Editing an antibody Fv against ribosomal protein uS17

The target was small ribosomal subunit protein uS17: MNKNEKMVRSLMGTVVSNKMNDTVVVRVERRVKHPKYGKFIKRSTKIHAHDKGNEGQIGDIVTIRECRPISKTKSWTLVKINERAEKVE

The starting Fv, with its heavy chain (HC) and light chain (LC) each numbered sequentially, was: VH: EVQLVQSGAEVKKPGSSVKVSCKASGGTFSSSVISWVRQAPGQGLEWMGVITVELGNTNYAQKFQGRVTITADESTSTAYMELSSLRSEDTAVYYCARFNRSGVTLDYWGQGTLVTVSS VL: NFMLTQPHSVSESPGKTVTISCTRSSGDIRSVYIQWYQQRPGSAPTTVIYEDNKRPSGVPDRFSGSIDSSSNSASLTISGLKTEDEADYYCQSLDDDGLYDVFGGGTKLTVL

Structure prediction before any mutation:
């Protein structure tokens, strides 16, 4: 088989913006230590991911993978749409 | 050289929780991807979940979703695995292990922590 | 997703060659990297092969890994078998999404 890439560690998140050309913004949940209480709490991080053709839609559950930097702020790429958002158009 | 040193063996009652620590020395902890794998007596390796330390993101095996919490504390270079609602079948040796940069190979393993769940 | 299936046990004499298989149940074996871990009795696992066929520093070259696309499997081959090679061996990969780890069931190698 002539595939150029093998699977590497990836992240799952929710598309929160697709307004930029060939880019989705993906929210990824993370846990951080609360500076005052010392317990771990949930936070989110927004990651800009390459999405050639703008296939991701707001609300989609997607898988993103780290890649060589495409731009100064974009070193991730969209590799799969796991679940489409439910929409009433 | 990277070393992962885990907390000591524990004996727990059913219904309680256990929190196992995994302290890293050598290498860069903040860039680590750390997996937790357990092994029941006489059984194979069972993956529980993973944390990407820099981002704080976790993924858990479906079997443990809702019972397992994996965290990391960069200030002490320590990862933690907490398993709740313990049952006798949770008796196992629990390992932490560090992935290589691409997140596909576990290249350093902790010594293991025996957790025994008995009444 | 898929499973990785290994024989439960294999045995062979010192000095001989043994091959341990790791068969992927669905999807293409070539889309994931296969790792091999050795676990001696009472010890934590250690890596003997990573990324299909690479050896970590300190692992002798008599350990080798290979991929066979026609049987959809990976193999660990140990030549010049020594009694110290007696251990459990596990294959492992990521799943199709790169989110979860998949372990084979393990193979007990007995050196007689």
């Amino acid at each position: 088989m002539n595939k150029n890439e093998k699977m590497v560690r990836s992240l799952m998140g929710t598309v929160v913006s697709n307004k930029m050309n060939d880019t989705v913004v993906v929210r990824v949940e993370r846990r951080v230590k609360h500076p005052k209480y010392g317990k771990f709490i949930k936070r989110s991080t927004k990651i800009h991911a390459h999405d050639k053709g703008n296939e991701g839609q707001i609300g989609d559950i997607v898988t993103i993978r780290e890649c060589r930097p495409i731009s100064k702020t974009k070193s991730w790429t969209l590799v799969k749409i796991n679940e489409r958002a439910e929409k009433v158009e | 050289e990277v070393q992962l040193v885990q907390s000591g063996a524990e004996v727990k009652k059913p219904g309680s929780s256990v929190k196992v620590s995994c302290k890293a020395s050598g290498g860069t902890f903040s860039s680590s991807v750390i997996s937790w794998v357990r092994q029941a007596p006489g059984q194979g390796l069972e993956w529980m979940g993973v944390i990407t330390v820099e981002l704080g993101n976790t993924n858990y095996a479906q079997k443990f979703q809702g019972r397992v919490t994996i965290t990391a504390d960069e200030s002490t270079s320590t990862a933690y695995m907490e398993l709740s609602s313990l049952r006798s079948e949770d008796t196992a040796v629990y390992y932490c292990a560090r992935f290589n940069r691409s997140g596909v190979t576990l290249d350093y393993w902790g010594q293991g922590t025996l957790v025994t769940v008995s009444s | 997703n898929f499973m990785l299936t290994q024989p439960h046990s294999v045995s062979e004499s010192p000095g001989k060659t043994v091959t341990i298989s790791c068969t992927r149940s669905s999807g293409d074996i070539r889309s994931v990297y296969i790792q091999w871990y050795q676990q001696r009795p009472g010890s934590a696992p250690t890596t003997v092969i990573y990324e299909d066929n690479k050896r970590p520093s300190g692992v002798p070259d008599r350990f080798s890994g290979s991929i066979d696309s026609s049987s959809n499997s990976a193999s660990l081959t140990i030549s010049g078998l020594k009694t110290e090679d007696e251990a459990d061996y596990y294959c492992q990969s990521l799943d199709d999404d790169g989110l979860y780890d998949v372990f084979g069931g393990g193979t007990k190698l007995t050196v007689l």

All structures and outcomes described here came from computed predictions, and none was measured.

The first step made the edits HC V50→D and LC V32→D. HC V50 had grazed target R9, and the backbone of LC V32 had hydrogen-bonded to target K6. Compared with the starting design, the variant showed a large loss of predicted affinity and was dropped. It had no reliable binding pose. Acids can pair with nearby basic residues, but they are costly to bury, which may have mattered more here.

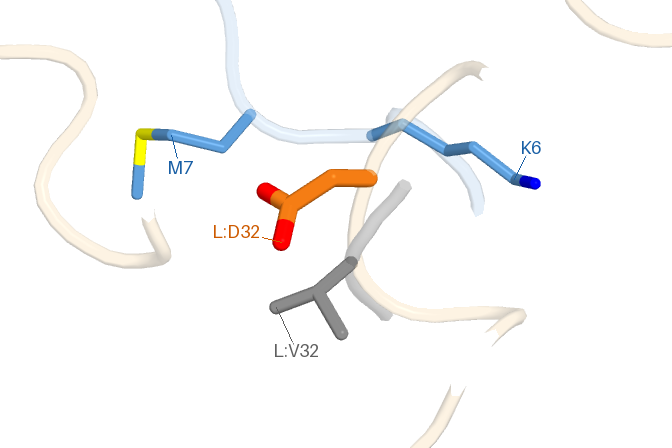
LC V32→D near target K6 and M7, with the old side chain gray, the new one orange and target residues blue. Here and below, any dashes link polar atoms that lie close in one sampled model; the text follows the consensus of the predictions, so the two can differ.

The next step combined LC D52→N with LC D95→L. The first aspartate had formed a salt bridge with target K6, while the second had only brushed target M7. The predicted outcome for binding was a steep decline. No convincing complex emerged. Asparagine resembles aspartate but lacks its charge, so a lost salt bridge was a plausible cause, though the leucine could have contributed.

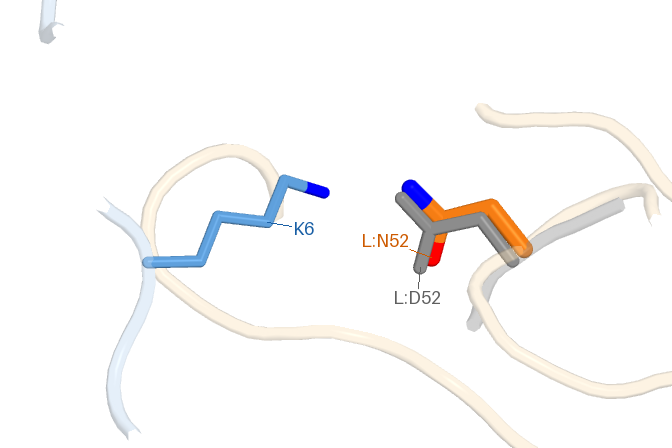
LC D52→N beside target K6, overlaid on the earlier pose.

Then came LC Y33→L and LC G98→N. The tyrosine had rested against target K6, and the glycine had shared a backbone hydrogen bond with target S10. With these edits, affinity was expected to fall sharply. The Fv could not be placed with confidence. Leucine lacks a flat ring for a lysine to lie along, and asparagine may have strained a loop shape that suited glycine.

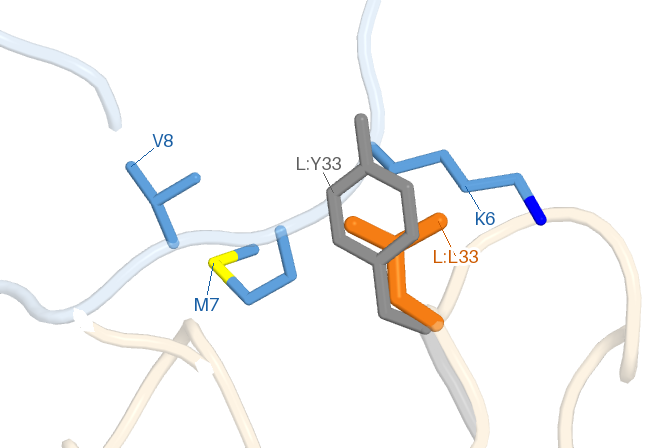
LC Y33→L with target K6, M7 and V8, overlaid on the earlier pose.

HC E54→K and HC G56→Q both altered CDR-H2. The glutamate had made no lasting target contact, and the glycine had bonded backbone to backbone with target R31. This variant was a stronger predicted binder and became the best design so far. HC Q56 lay against target R30 in place of that bond, HC L55 gained contact with target L11, and HC K54 had no steady partner. The added packing may have helped, but neither edit was tested alone.

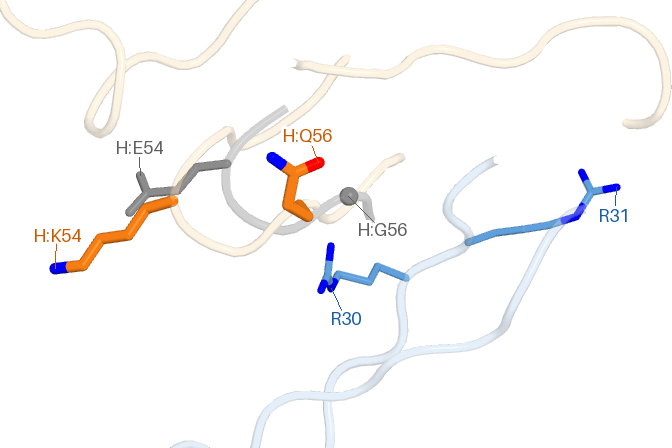
HC G56→Q and HC E54→K with target R30 and R31.

On that background, LC V32→W and LC L94→Y introduced two aromatic rings. The valine's backbone had bonded to target K6, and the leucine had nestled against target M7, V8 and R9. The pair was a major setback for modelled binding. No dependable pose remained, perhaps because larger side chains crowded this segment of the target.

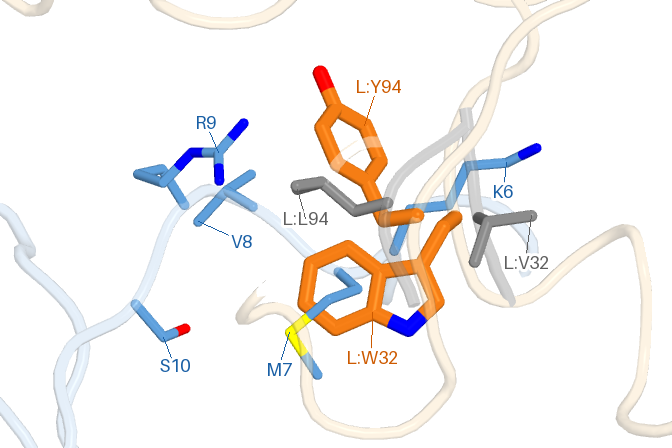
LC V32→W and LC L94→Y along target K6 to S10, overlaid on the earlier pose.

The following step paired HC L55→D with LC R30→W. The leucine had touched target L11, I47 and W76, whereas the arginine had scarcely reached target K6. Relative to the best design so far, the variant lost a great deal of predicted affinity. Its placement was uncertain. Putting a charge against a hydrophobic patch seemed the likelier problem, although the tryptophan could not be cleared.

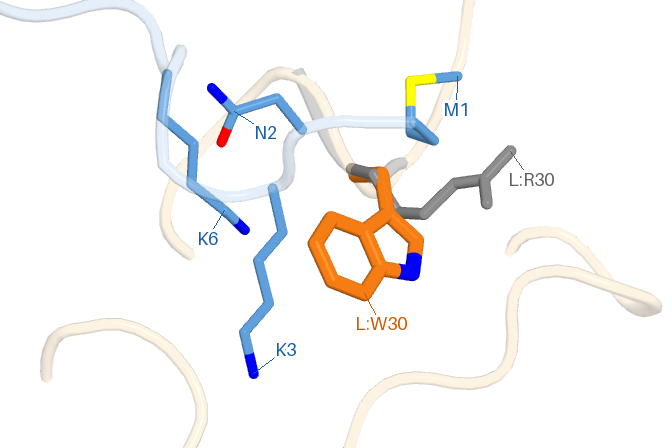
LC R30→W near target M1, N2, K3 and K6, overlaid on the earlier pose.

Next were HC N57→I and LC R30→G. The asparagine had sat against target L11 and V28 and hydrogen-bonded to the backbone of target E29, while the arginine had grazed target K6. The computed result was an improvement in binding, and both edits were carried forward. HC I57 kept the packing without the hydrogen bond, and LC G30 remained marginal. Elsewhere, HC K54 gained a salt bridge to target E66, LC D96 a backbone hydrogen bond to target K80, and LC D97 contact with target M12. HC L55 lost target L11, and HC Q56 lost target R30. Isoleucine plausibly suited its nonpolar neighbours better, though the glycine may also have let the LC loops settle.

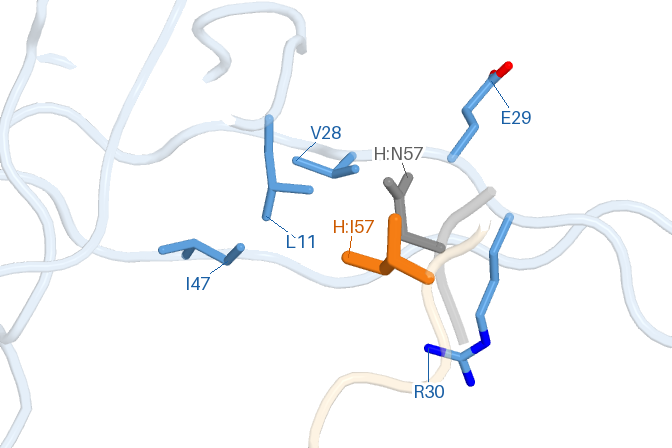
HC N57→I among target L11, V28, E29, R30 and I47.

HC S102→W was then tried with LC V32→E. The serine, in CDR-H3, had touched target V8 and shared a backbone bond with target R9, and the valine's backbone had held target K6. Affinity was predicted to drop greatly in response. No trustworthy complex was found. Every replacement of LC V32 had accompanied a large loss, suggesting a preference for a small nonpolar residue, although each came with a second edit.

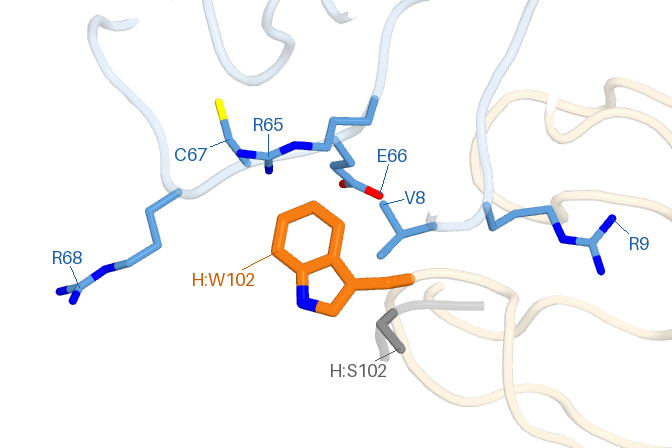
HC S102→W near target V8, R9 and R65 to R68, overlaid on the earlier pose.

Another step joined HC S102→D to LC D101→M. The serine had contacted target V8 and R9, and the aspartate had formed a salt bridge with that same arginine. The resulting Fv was a far weaker predicted binder than the best design so far. It lacked a well-defined pose. Removing a countercharge for target R9 could explain this, as could placing an acid against target V8.

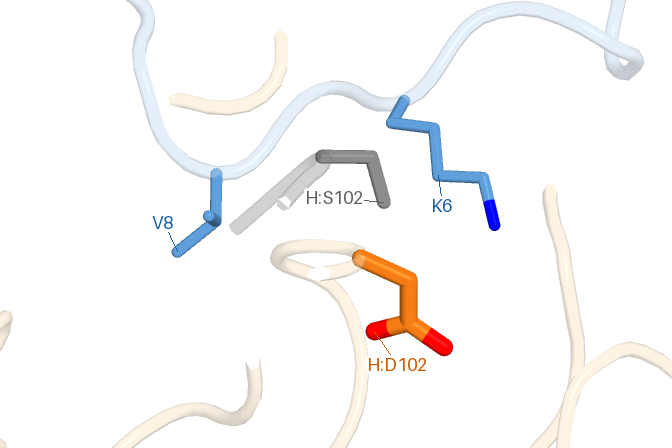
HC S102→D with target K6 and V8.

HC V104→D and LC L94→E put an acid in each CDR3. The valine had leaned on target V8, and the leucine on target M7, V8 and R9. Together the edits set predicted binding back severely. The modelling settled on no clear arrangement. Despite its basic residues, this target loop apparently needed nonpolar cover over its methionine and valine.

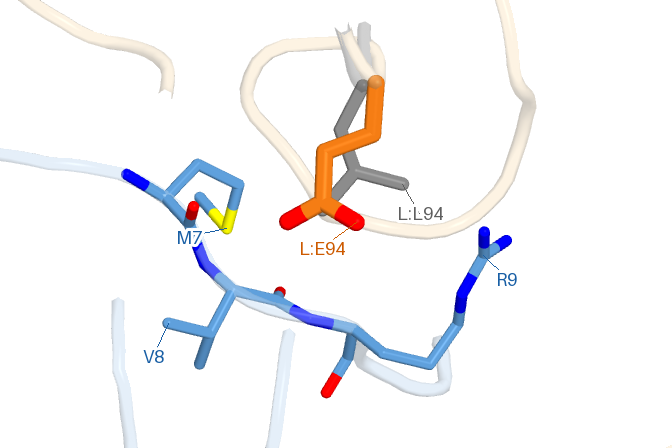
LC L94→E beside target M7, V8 and R9, overlaid on the earlier pose.

LC S31→T and LC G98→D changed residues whose backbones had bonded to those of target M7 and S10, respectively. Against the best design so far, the variant showed much lower computed affinity. No secure pose was obtained. Both replacements of LC G98 had now accompanied large losses, hinting that close backbone pairing favored glycine, though the branched threonine may also have interfered.

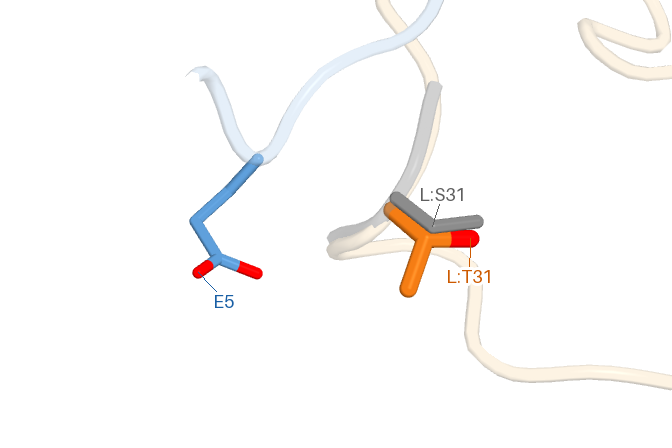
LC S31→T near target E5, overlaid on the earlier pose.

Within CDR-L3, the next edits were LC D95→N and LC L99→H. The aspartate had brushed target M7, while the leucine had covered target L11 and M12 and bonded through its backbone to target R9. The predicted outcome was a large decline in binding. LC N95 still skimmed target M7, and LC H99 kept the leucine's contacts while adding packing and a hydrogen bond at target S10. However, the links from HC K54 to target E66 and from LC D96 to target K80 disappeared. Histidine may have matched the nonpolar surface poorly, or the aspartate may have supported the loop's shape.

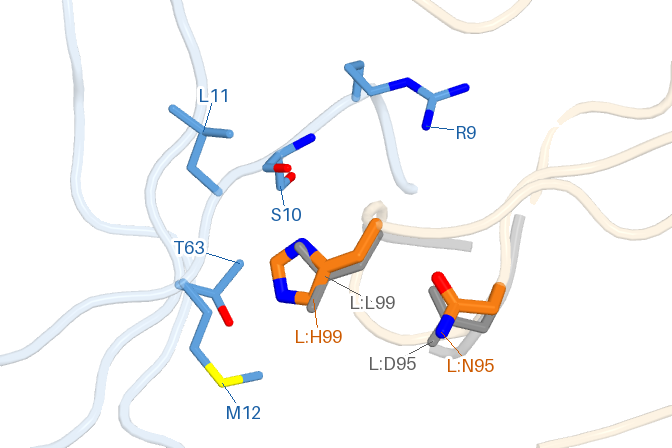
LC L99→H and LC D95→N with target R9 to M12 and T63.

HC G103→V came with LC D97→S. The glycine's backbone had bonded to target R9. The aspartate had touched target M12, formed a salt bridge with target K80 and hydrogen-bonded to target N82. With this pair, affinity was expected to decrease. HC V103 made no stable contact, and LC S97 only skimmed target M7, S10 and T63. The bonds from HC K54, HC S102 and LC D96 to the target were also lost. Valine probably disturbed CDR-H3, while serine could not replace the charge facing target K80.

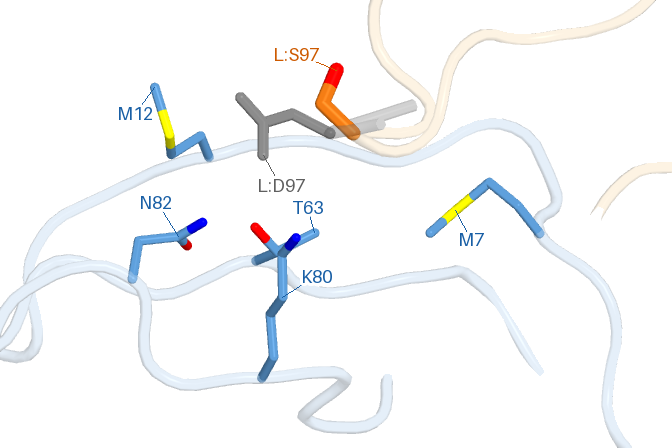
LC D97→S with target M7, M12, T63, K80 and N82.

HC V33→I and HC F99→L both lay near target R9, which the valine had grazed and the phenylalanine had pressed against. This variant was a stronger predicted binder and became the best design so far. Both new residues touched the arginine only lightly, so the contacts did not explain the gain.

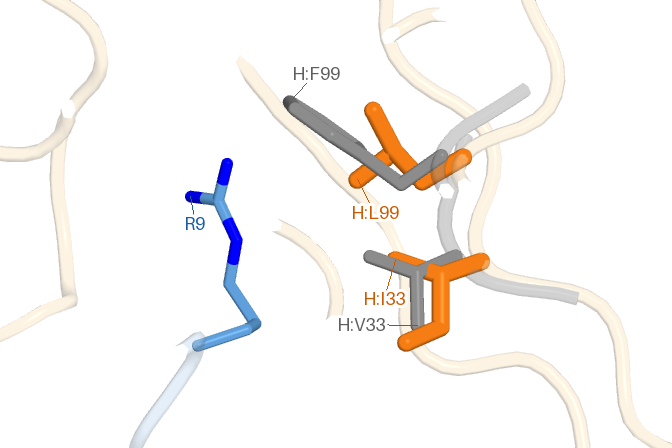
HC F99→L and HC V33→I around target R9.

HC S102→F and LC L99→Y followed. The serine had contacted target V8 and the leucine target L11 and M12, and both had made backbone bonds to target R9. The edits were a setback for modelled binding. Both new residues kept those contacts, and the tyrosine also reached target S10 and hydrogen-bonded to target T63. Yet LC D96 lost its bond to target K80, and LC D97 its contact with target M12. As with histidine at LC position 99, new contacts may have come at the expense of neighbouring ones.

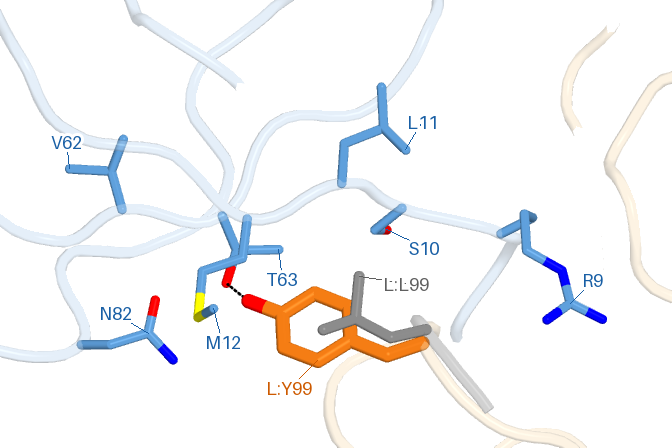
LC L99→Y with target R9 to M12, V62, T63 and N82.

HC L55→Q and HC I57→R returned to CDR-H2, where the leucine had rested on target W76 and the isoleucine on target L11 and V28. Compared with the best design so far, the variant showed a large loss of predicted affinity. No credible pose was found. As with HC L55→D, polar side chains probably suited this hydrophobic patch poorly.

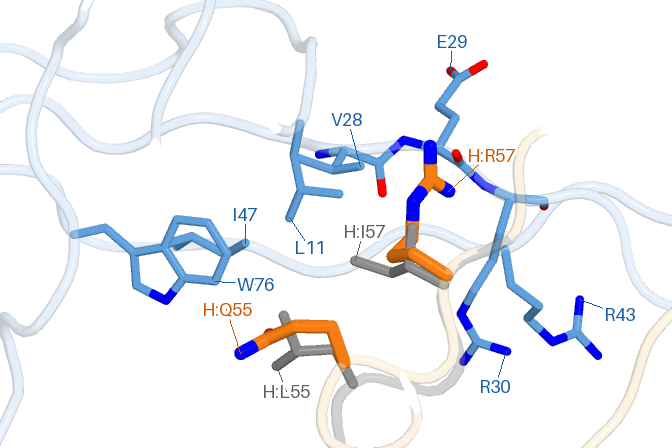
HC I57→R and HC L55→Q near target L11, V28, I47 and W76, overlaid on the earlier pose.

The best design overall carried HC V33→I, E54→K, G56→Q, N57→I and F99→L, together with LC R30→G. It ranked far above the start in predicted binding, and its interface was modelled with confidence.

Its sequence was: VH: EVQLVQSGAEVKKPGSSVKVSCKASGGTFSSSIISWVRQAPGQGLEWMGVITVKLQITNYAQKFQGRVTITADESTSTAYMELSSLRSEDTAVYYCARLNRSGVTLDYWGQGTLVTVSS VL: NFMLTQPHSVSESPGKTVTISCTRSSGDIGSVYIQWYQQRPGSAPTTVIYEDNKRPSGVPDRFSGSIDSSSNSASLTISGLKTEDEADYYCQSLDDDGLYDVFGGGTKLTVL

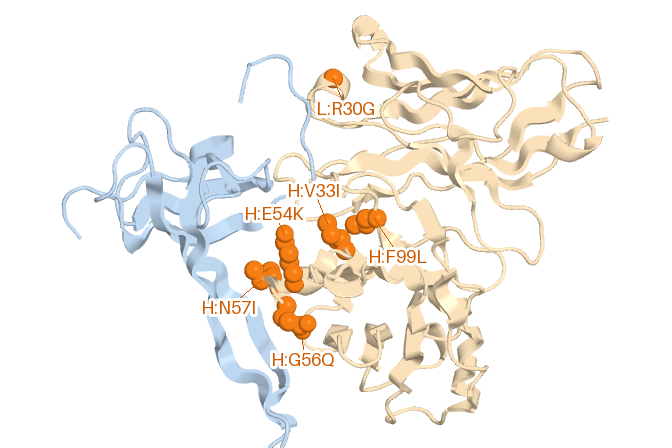
The whole final complex, with the target pale blue, the binder pale orange and side chains that differ from the start as orange spheres.

Because edits always came in pairs, the preferences of single positions remained inferences. The predictions favored a binder that gripped the target loop from K6 to S10 through backbone hydrogen bonds from LC S31, V32, G98 and L99 and from HC S102 and G103, with both glycines retained. They favored aliphatic side chains at HC V104 and LC L94 around target V8, at LC L99 over target L11 and M12, and at HC L55 and I57 against target W76, L11 and V28. The ring of LC Y33 lay along target K6.

Charges were favored where they had a specific partner: LC D52 with target K6, LC D101 with target R9, LC D97 with target K80, and HC K54 with target E66. The predictions argued against removing those acids, placing charged or polar residues on the hydrophobic patches, and adding bulky rings along the target loop, even where a ring made extra contacts.